# Sequence edits in a nanobody designed against M949_RS01915

The target was an M949_RS01915 family surface polysaccharide biosynthesis protein from Enterobacterales, or possibly one domain of it. The site was a broad surface of strands, loops and short helical segments that included the C-terminal tail. The binder was a 121-residue nanobody.

Target sequence: MILTNKIKLALFLVTLPVMSSFASSFTKEFVRIDGVHKVRIDIQEENLGDVKNSTITASEYVKNKKIWSLVDFVNKCPLDINMALIKGSFEVKKINDSLDTVLFAYTIGCVGGLDPVAVKYFAYENGIKHSLRGEERMITPDGVIDNNIRPLPDTNLKNNILLHKYMLKNWCKASTVVWSKHILIKH

Starting nanobody: QVQLVESGGGLVQAGGSLRLSCAASGYTLSIRGMGWFRQAPGKEREGVAAMPWRGGIALYADSVKGRFTISRDKGKNTVYLQMDSLKPEDTATYYCAAIEVLWGGQQEYHWGQGTQVTVSS

All structures and outcomes were computed rather than measured, with each edit judged from its predicted interface. Residues are numbered sequentially along each chain, not by an antibody scheme. Each variant was made from, and compared with, the best design so far, called the incumbent.

## 1. G33R and R54D

With G33R in CDR1 and R54D in CDR2, predicted binding dropped sharply, and the starting design remained the incumbent. Binder G33 had only grazed target W179. Binder R54 had packed against target V111 and V117, hydrogen-bonded to the backbone of D115 and formed a salt bridge with E136.

The variant had no reliable pose, so its contacts could not be assessed. Aspartate may have been repelled by the acidic target surface, or arginine may not have fitted in place of glycine.

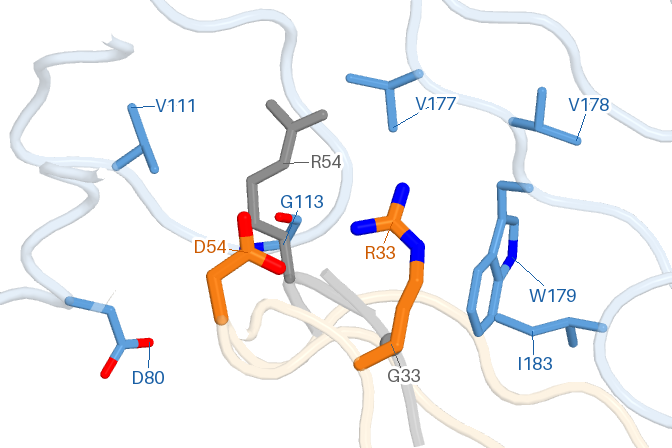
R54D and G33R with target D80, V111, G113, V177, V178, W179 and I183, showing old side chains in gray, new ones in orange and target residues in blue. Each close-up shows one of several predicted models, with close polar atoms joined by dashes; the discussion ignores those that don't recur across predictions.

## 2. L102F and Q107F

The variant with L102F and Q107F, both in CDR3, was predicted to bind more strongly and became the incumbent. Binder position 102 packed against target K87 with either side chain. Binder Q107 had hydrogen-bonded to target H182 and touched I183, whereas F107 lay against V177, V178, W179, H182 and I183.

An aromatic ring plausibly suited this largely hydrophobic patch better than an amide, although neither edit was tested alone.

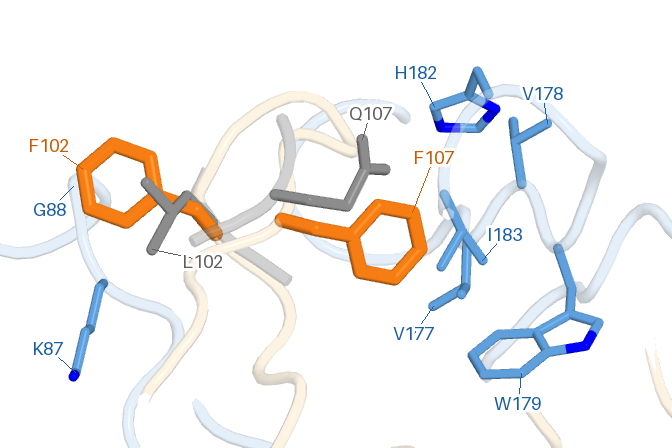
Q107F and L102F with target K87, G88, V177, V178, W179, H182 and I183.

## 3. R32K and W103L

According to the model, R32K in CDR1 with W103L in CDR3 decreased binding, and the pair was dropped. Binder K32 kept the salt bridge to target E136 and touched V177, but lost arginine's hydrogen bond to target T107.

Binder W103 had packed against target G88, S89, Y121, N170, K173 and A174, with a backbone hydrogen bond to K87. Leucine added a contact with target I86 but lost S89, Y121, N170 and the hydrogen bond. The smaller side chain may have underfilled this site, though R32K could also have contributed.

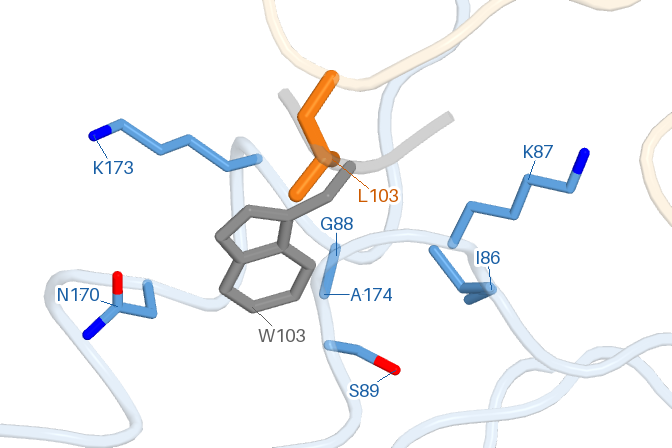
W103L with target I86, K87, G88, S89, N170, K173 and A174.

## 4. W103S

W103S alone appeared strongly detrimental to predicted binding and was discarded. Of the tryptophan's partners, serine retained only a faint contact with target K173. The pose shifted, and binder Y27 and L29, in CDR1, lost their contacts with target S24 and E45.

This suggested that the large indole anchored CDR3, and helped to orient the whole nanobody, by filling the space between the target's K87 loop and the helix bearing K173.

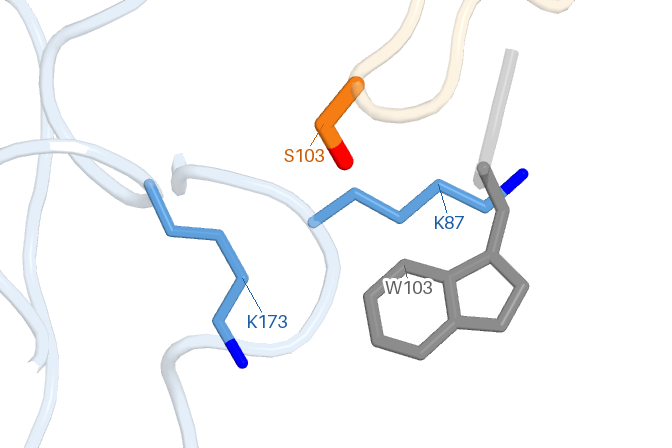
W103S with target K87 and K173, with the old binder laid onto the new pose.

## 5. S30A

With S30A installed in CDR1, the nanobody was predicted to be a superior binder and became the incumbent. Serine and alanine both made only marginal contact with target A84. Elsewhere, binder L29 gained packing against target I81, binder L59 against P141 and binder W103 against I86.

Contacts at the edited position did not explain the gain. Removing the hydroxyl may have let the loop settle differently.

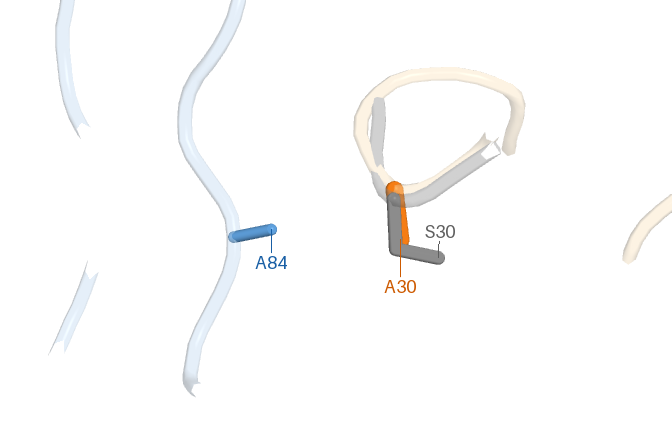
S30A with target A84.

## 6. L29V

When L29V was tried in CDR1, predicted binding held steady, and leucine was kept. Both side chains packed against target E45, I81 and M83. The backbone of binder V29 also hydrogen-bonded to target E45, N82 and M83, and binder T28 gained hydrogen bonds to E45.

These added bonds brought no clear benefit. Either aliphatic side chain seemed sufficient for the patch.

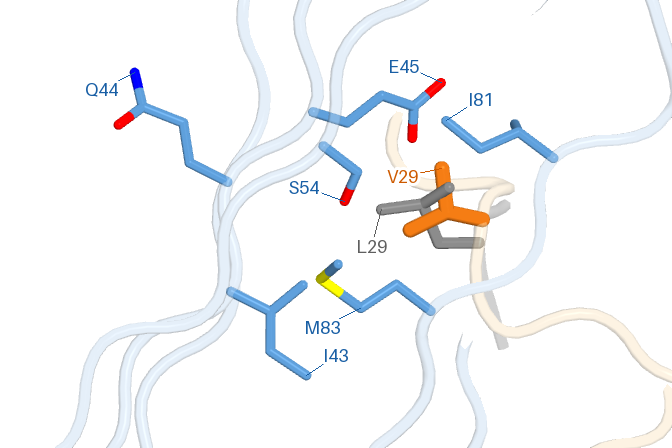
L29V with target I43, Q44, E45, S54, I81 and M83.

## 7. Y109R

The CDR3 variant Y109R was predicted to bind less strongly than the incumbent and was not kept. Binder Y109 had hydrogen-bonded to the backbone of target I183 and packed against H187. Arginine bonded to the backbones of target I183 and I185 but no longer packed on H187.

Binder framework residues F37 and R45 also lost their contacts with target H187. The tyrosine ring may have helped hold the target's tail against the framework in a way that an extra hydrogen bond could not replace.

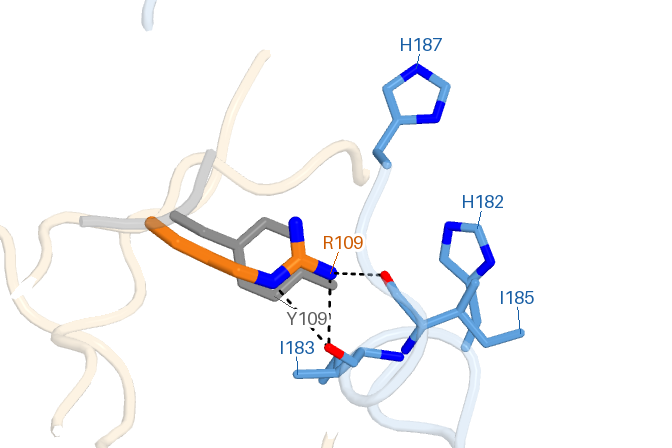
Y109R with target H182, I183, I185 and H187.

## 8. L59F

In the model, L59F in CDR2 left binding essentially unaffected, so the incumbent stood. Binder L59 had packed against target P141, W179, S180 and I183, and phenylalanine extended this to K181 and L184.

However, binder F37 and R45 lost contact with target H187, and binder E44 with K186. The larger ring was accommodated, but its gains may have been offset along the tail.

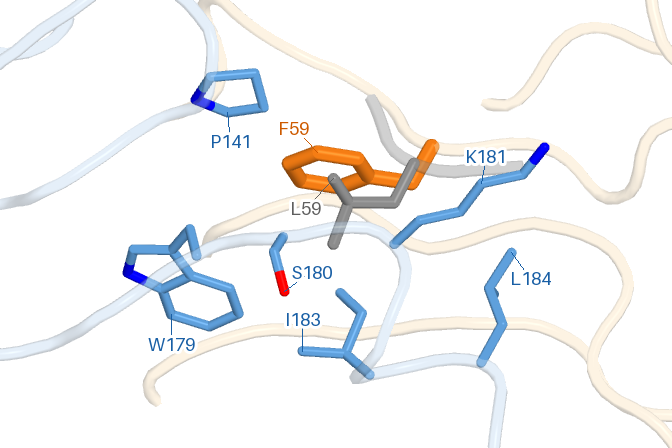
L59F with target P141, W179, S180, K181, I183 and L184.

## 9. R32L and P52I

R32L in CDR1 with P52I in CDR2 appeared highly detrimental to predicted binding, and neither was retained. Binder position 32 exchanged its salt bridge with target E136 for packing against W179. Binder I52 kept proline's contact with target W179 and added I183, while several framework contacts with target K186 and H187 disappeared.

Loss of the charged group, crowding around target W179, or both could have been responsible.

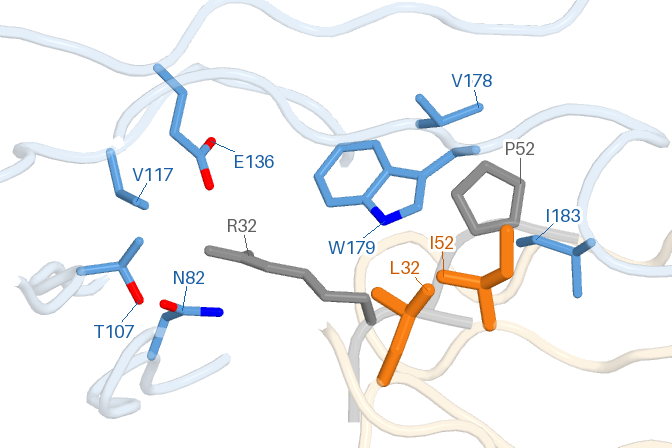
R32L and P52I with target N82, T107, V117, E136, V178, W179 and I183.

## 10. I57V

With I57V in CDR2, the nanobody was predicted to be an equivalent binder, and isoleucine stayed. Binder position 57 kept its backbone hydrogen bond to target W179 and its packing against D142, while trading T140 for P141. Both side chains are β-branched and hydrophobic, and the extra carbon of isoleucine seemed to matter little.

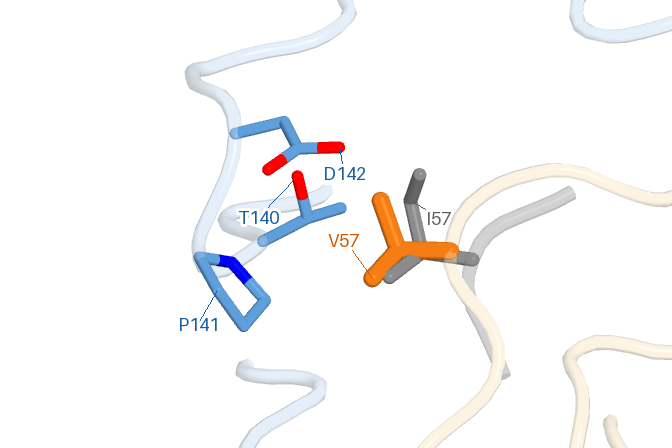
I57V with target T140, P141 and D142.

## 11. F102M

When F102M was tried in CDR3, predicted binding was about the same, and the incumbent was unchanged. Binder F102 had packed against target K87 and G88, and methionine against K87 alone. A nonpolar side chain lying along the lysine apparently sufficed, with no need for a ring.

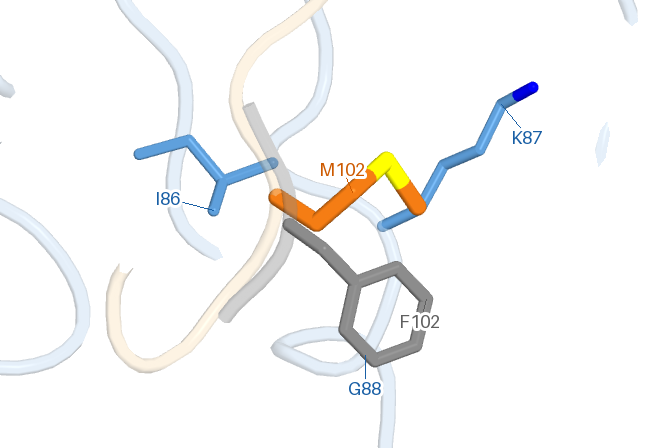
F102M with target I86, K87 and G88.

## 12. P52V

The CDR2 variant P52V was predicted to bind more strongly and became the incumbent. Valine packed against target W179, as proline had. Binder R32 gained packing against W179 but lost its salt bridge to target E136, and binder R54 traded target D80 and V111 for V117.

The unchanged partner at position 52 did not explain the improvement. Releasing proline's backbone constraint may have let the loops adjust. Because isoleucine would have done likewise, the earlier loss with R32L and P52I more likely reflected its extra bulk or the accompanying edit.

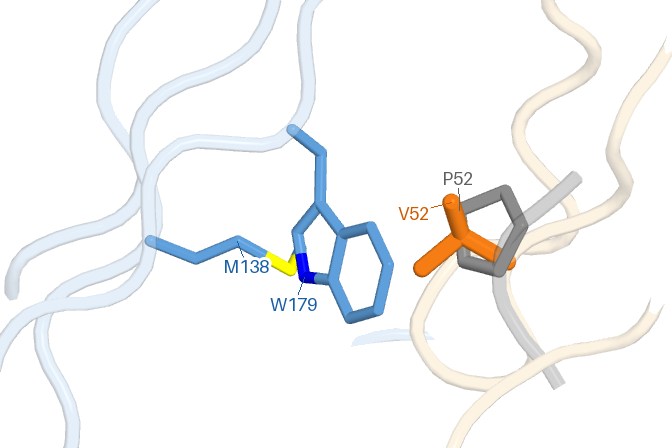
P52V with target M138 and W179.

## 13. L29F and R32L

According to the model, L29F with R32L, both in CDR1, greatly decreased binding, and the pair was discarded. Binder L29 had packed against target E45, S54 and I81, whereas phenylalanine made no stable contact. Binder L32 still touched target W179 but could not make arginine's hydrogen bonds to N82 and T107. The pose shifted, and binder Y27 came away from target A23 and S24.

The ring may have been too large for a patch that accepted leucine and valine. Both variants carrying R32L fared much worse, which also cast suspicion on that edit without isolating it.

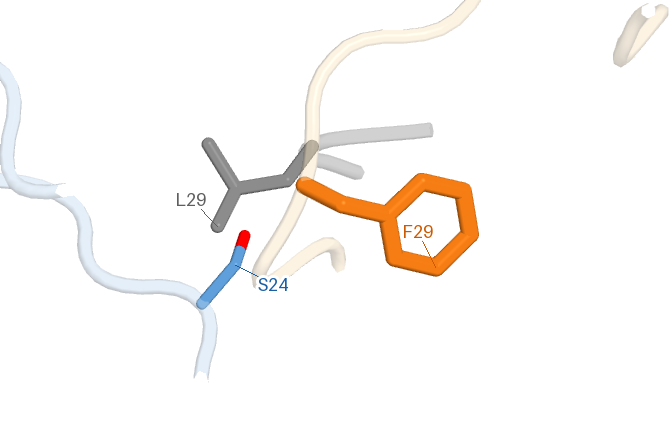
L29F with target S24, with the old binder laid onto the new pose.

## 14. F102L and Q106K

F102L with Q106K, both in CDR3, appeared beneficial to predicted binding, and this variant became the incumbent. Restoring leucine at binder position 102 kept the packing against target K87 and gave up G88. Neither glutamine nor lysine at binder position 106 made a lasting target contact. Binder R32 regained its salt bridge to target E136 while losing its hydrogen bonds to N82 and T107.

The contacts offered no clear explanation, and the gain could not be assigned to either edit.

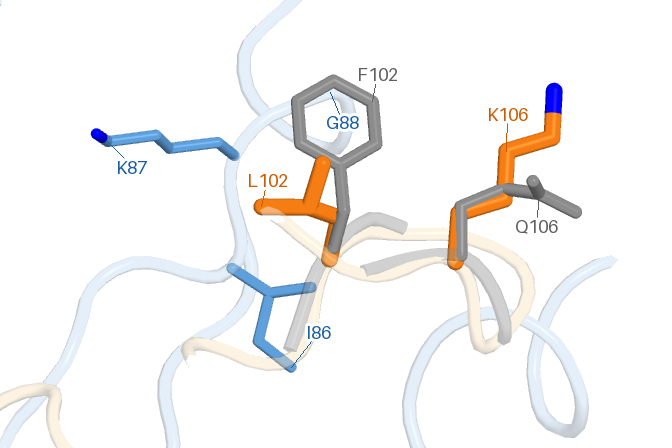
F102L and Q106K with target I86, K87 and G88.

## 15. F107Y

With F107Y installed in CDR3, the nanobody was predicted to be an equivalent binder, and phenylalanine was kept. Tyrosine still packed against target V177, W179 and I183, lost H182 and added a hydrogen bond to the backbone of V178. The shared ring seemed to matter more than the hydroxyl.

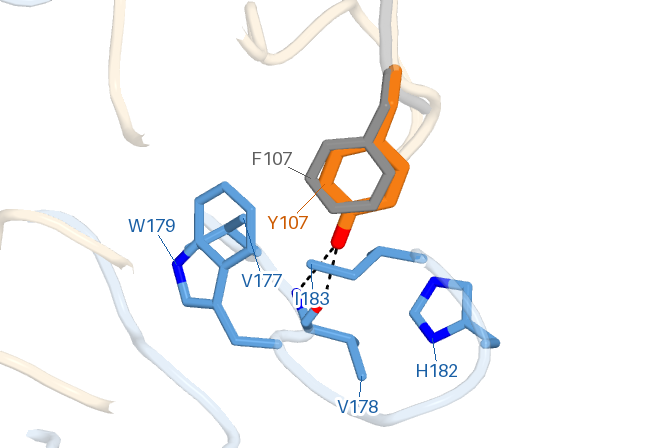
F107Y with target V177, V178, W179, H182 and I183.

## Final design and the target's preferences

The best design was variant 14, which differed from the start by S30A, P52V, Q106K and Q107F. Its modelled interface was confident, and it was predicted to bind far better than the starting nanobody.

Final nanobody: QVQLVESGGGLVQAGGSLRLSCAASGYTLAIRGMGWFRQAPGKEREGVAAMVWRGGIALYADSVKGRFTISRDKGKNTVYLQMDSLKPEDTATYYCAAIEVLWGGKFEYHWGQGTQVTVSS

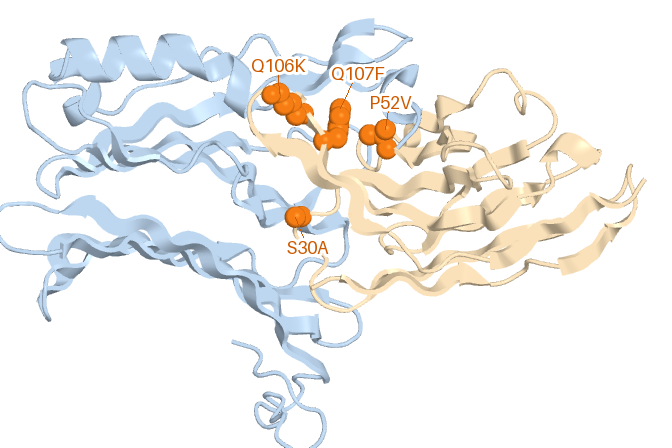
The final complex, with the target in pale blue, the binder in pale orange and side chains that differ from the start as orange spheres.

The predictions favored aromatic side chains at three CDR3 positions. Binder W103, the best-supported anchor, sat between the target's K87 loop and K173 helix. Phenylalanine or tyrosine at binder position 107 covered target V177, W179 and I183, and binder Y109 joined framework F37 and W111 against target H187.

Elsewhere in the binder, the predictions favored alanine over serine at 30 and valine over proline at 52. They accepted leucine or valine at 29, isoleucine or valine at 57, leucine or phenylalanine at 59, and leucine, phenylalanine or methionine at 102. They were consistent with keeping binder R32 and R54 near target E136, although neither was edited alone. Binder E100 and E108 paired with target K87, binder D62 with target K181 and binder R72 with target D80, but these salt bridges went untested.

The predictions argued most directly against shrinking binder W103 or replacing Y109 with arginine. They also disfavored the pairs G33R with R54D, R32L with P52I, and L29F with R32L. Extra contacts or hydrogen bonds did not by themselves ensure stronger predicted binding.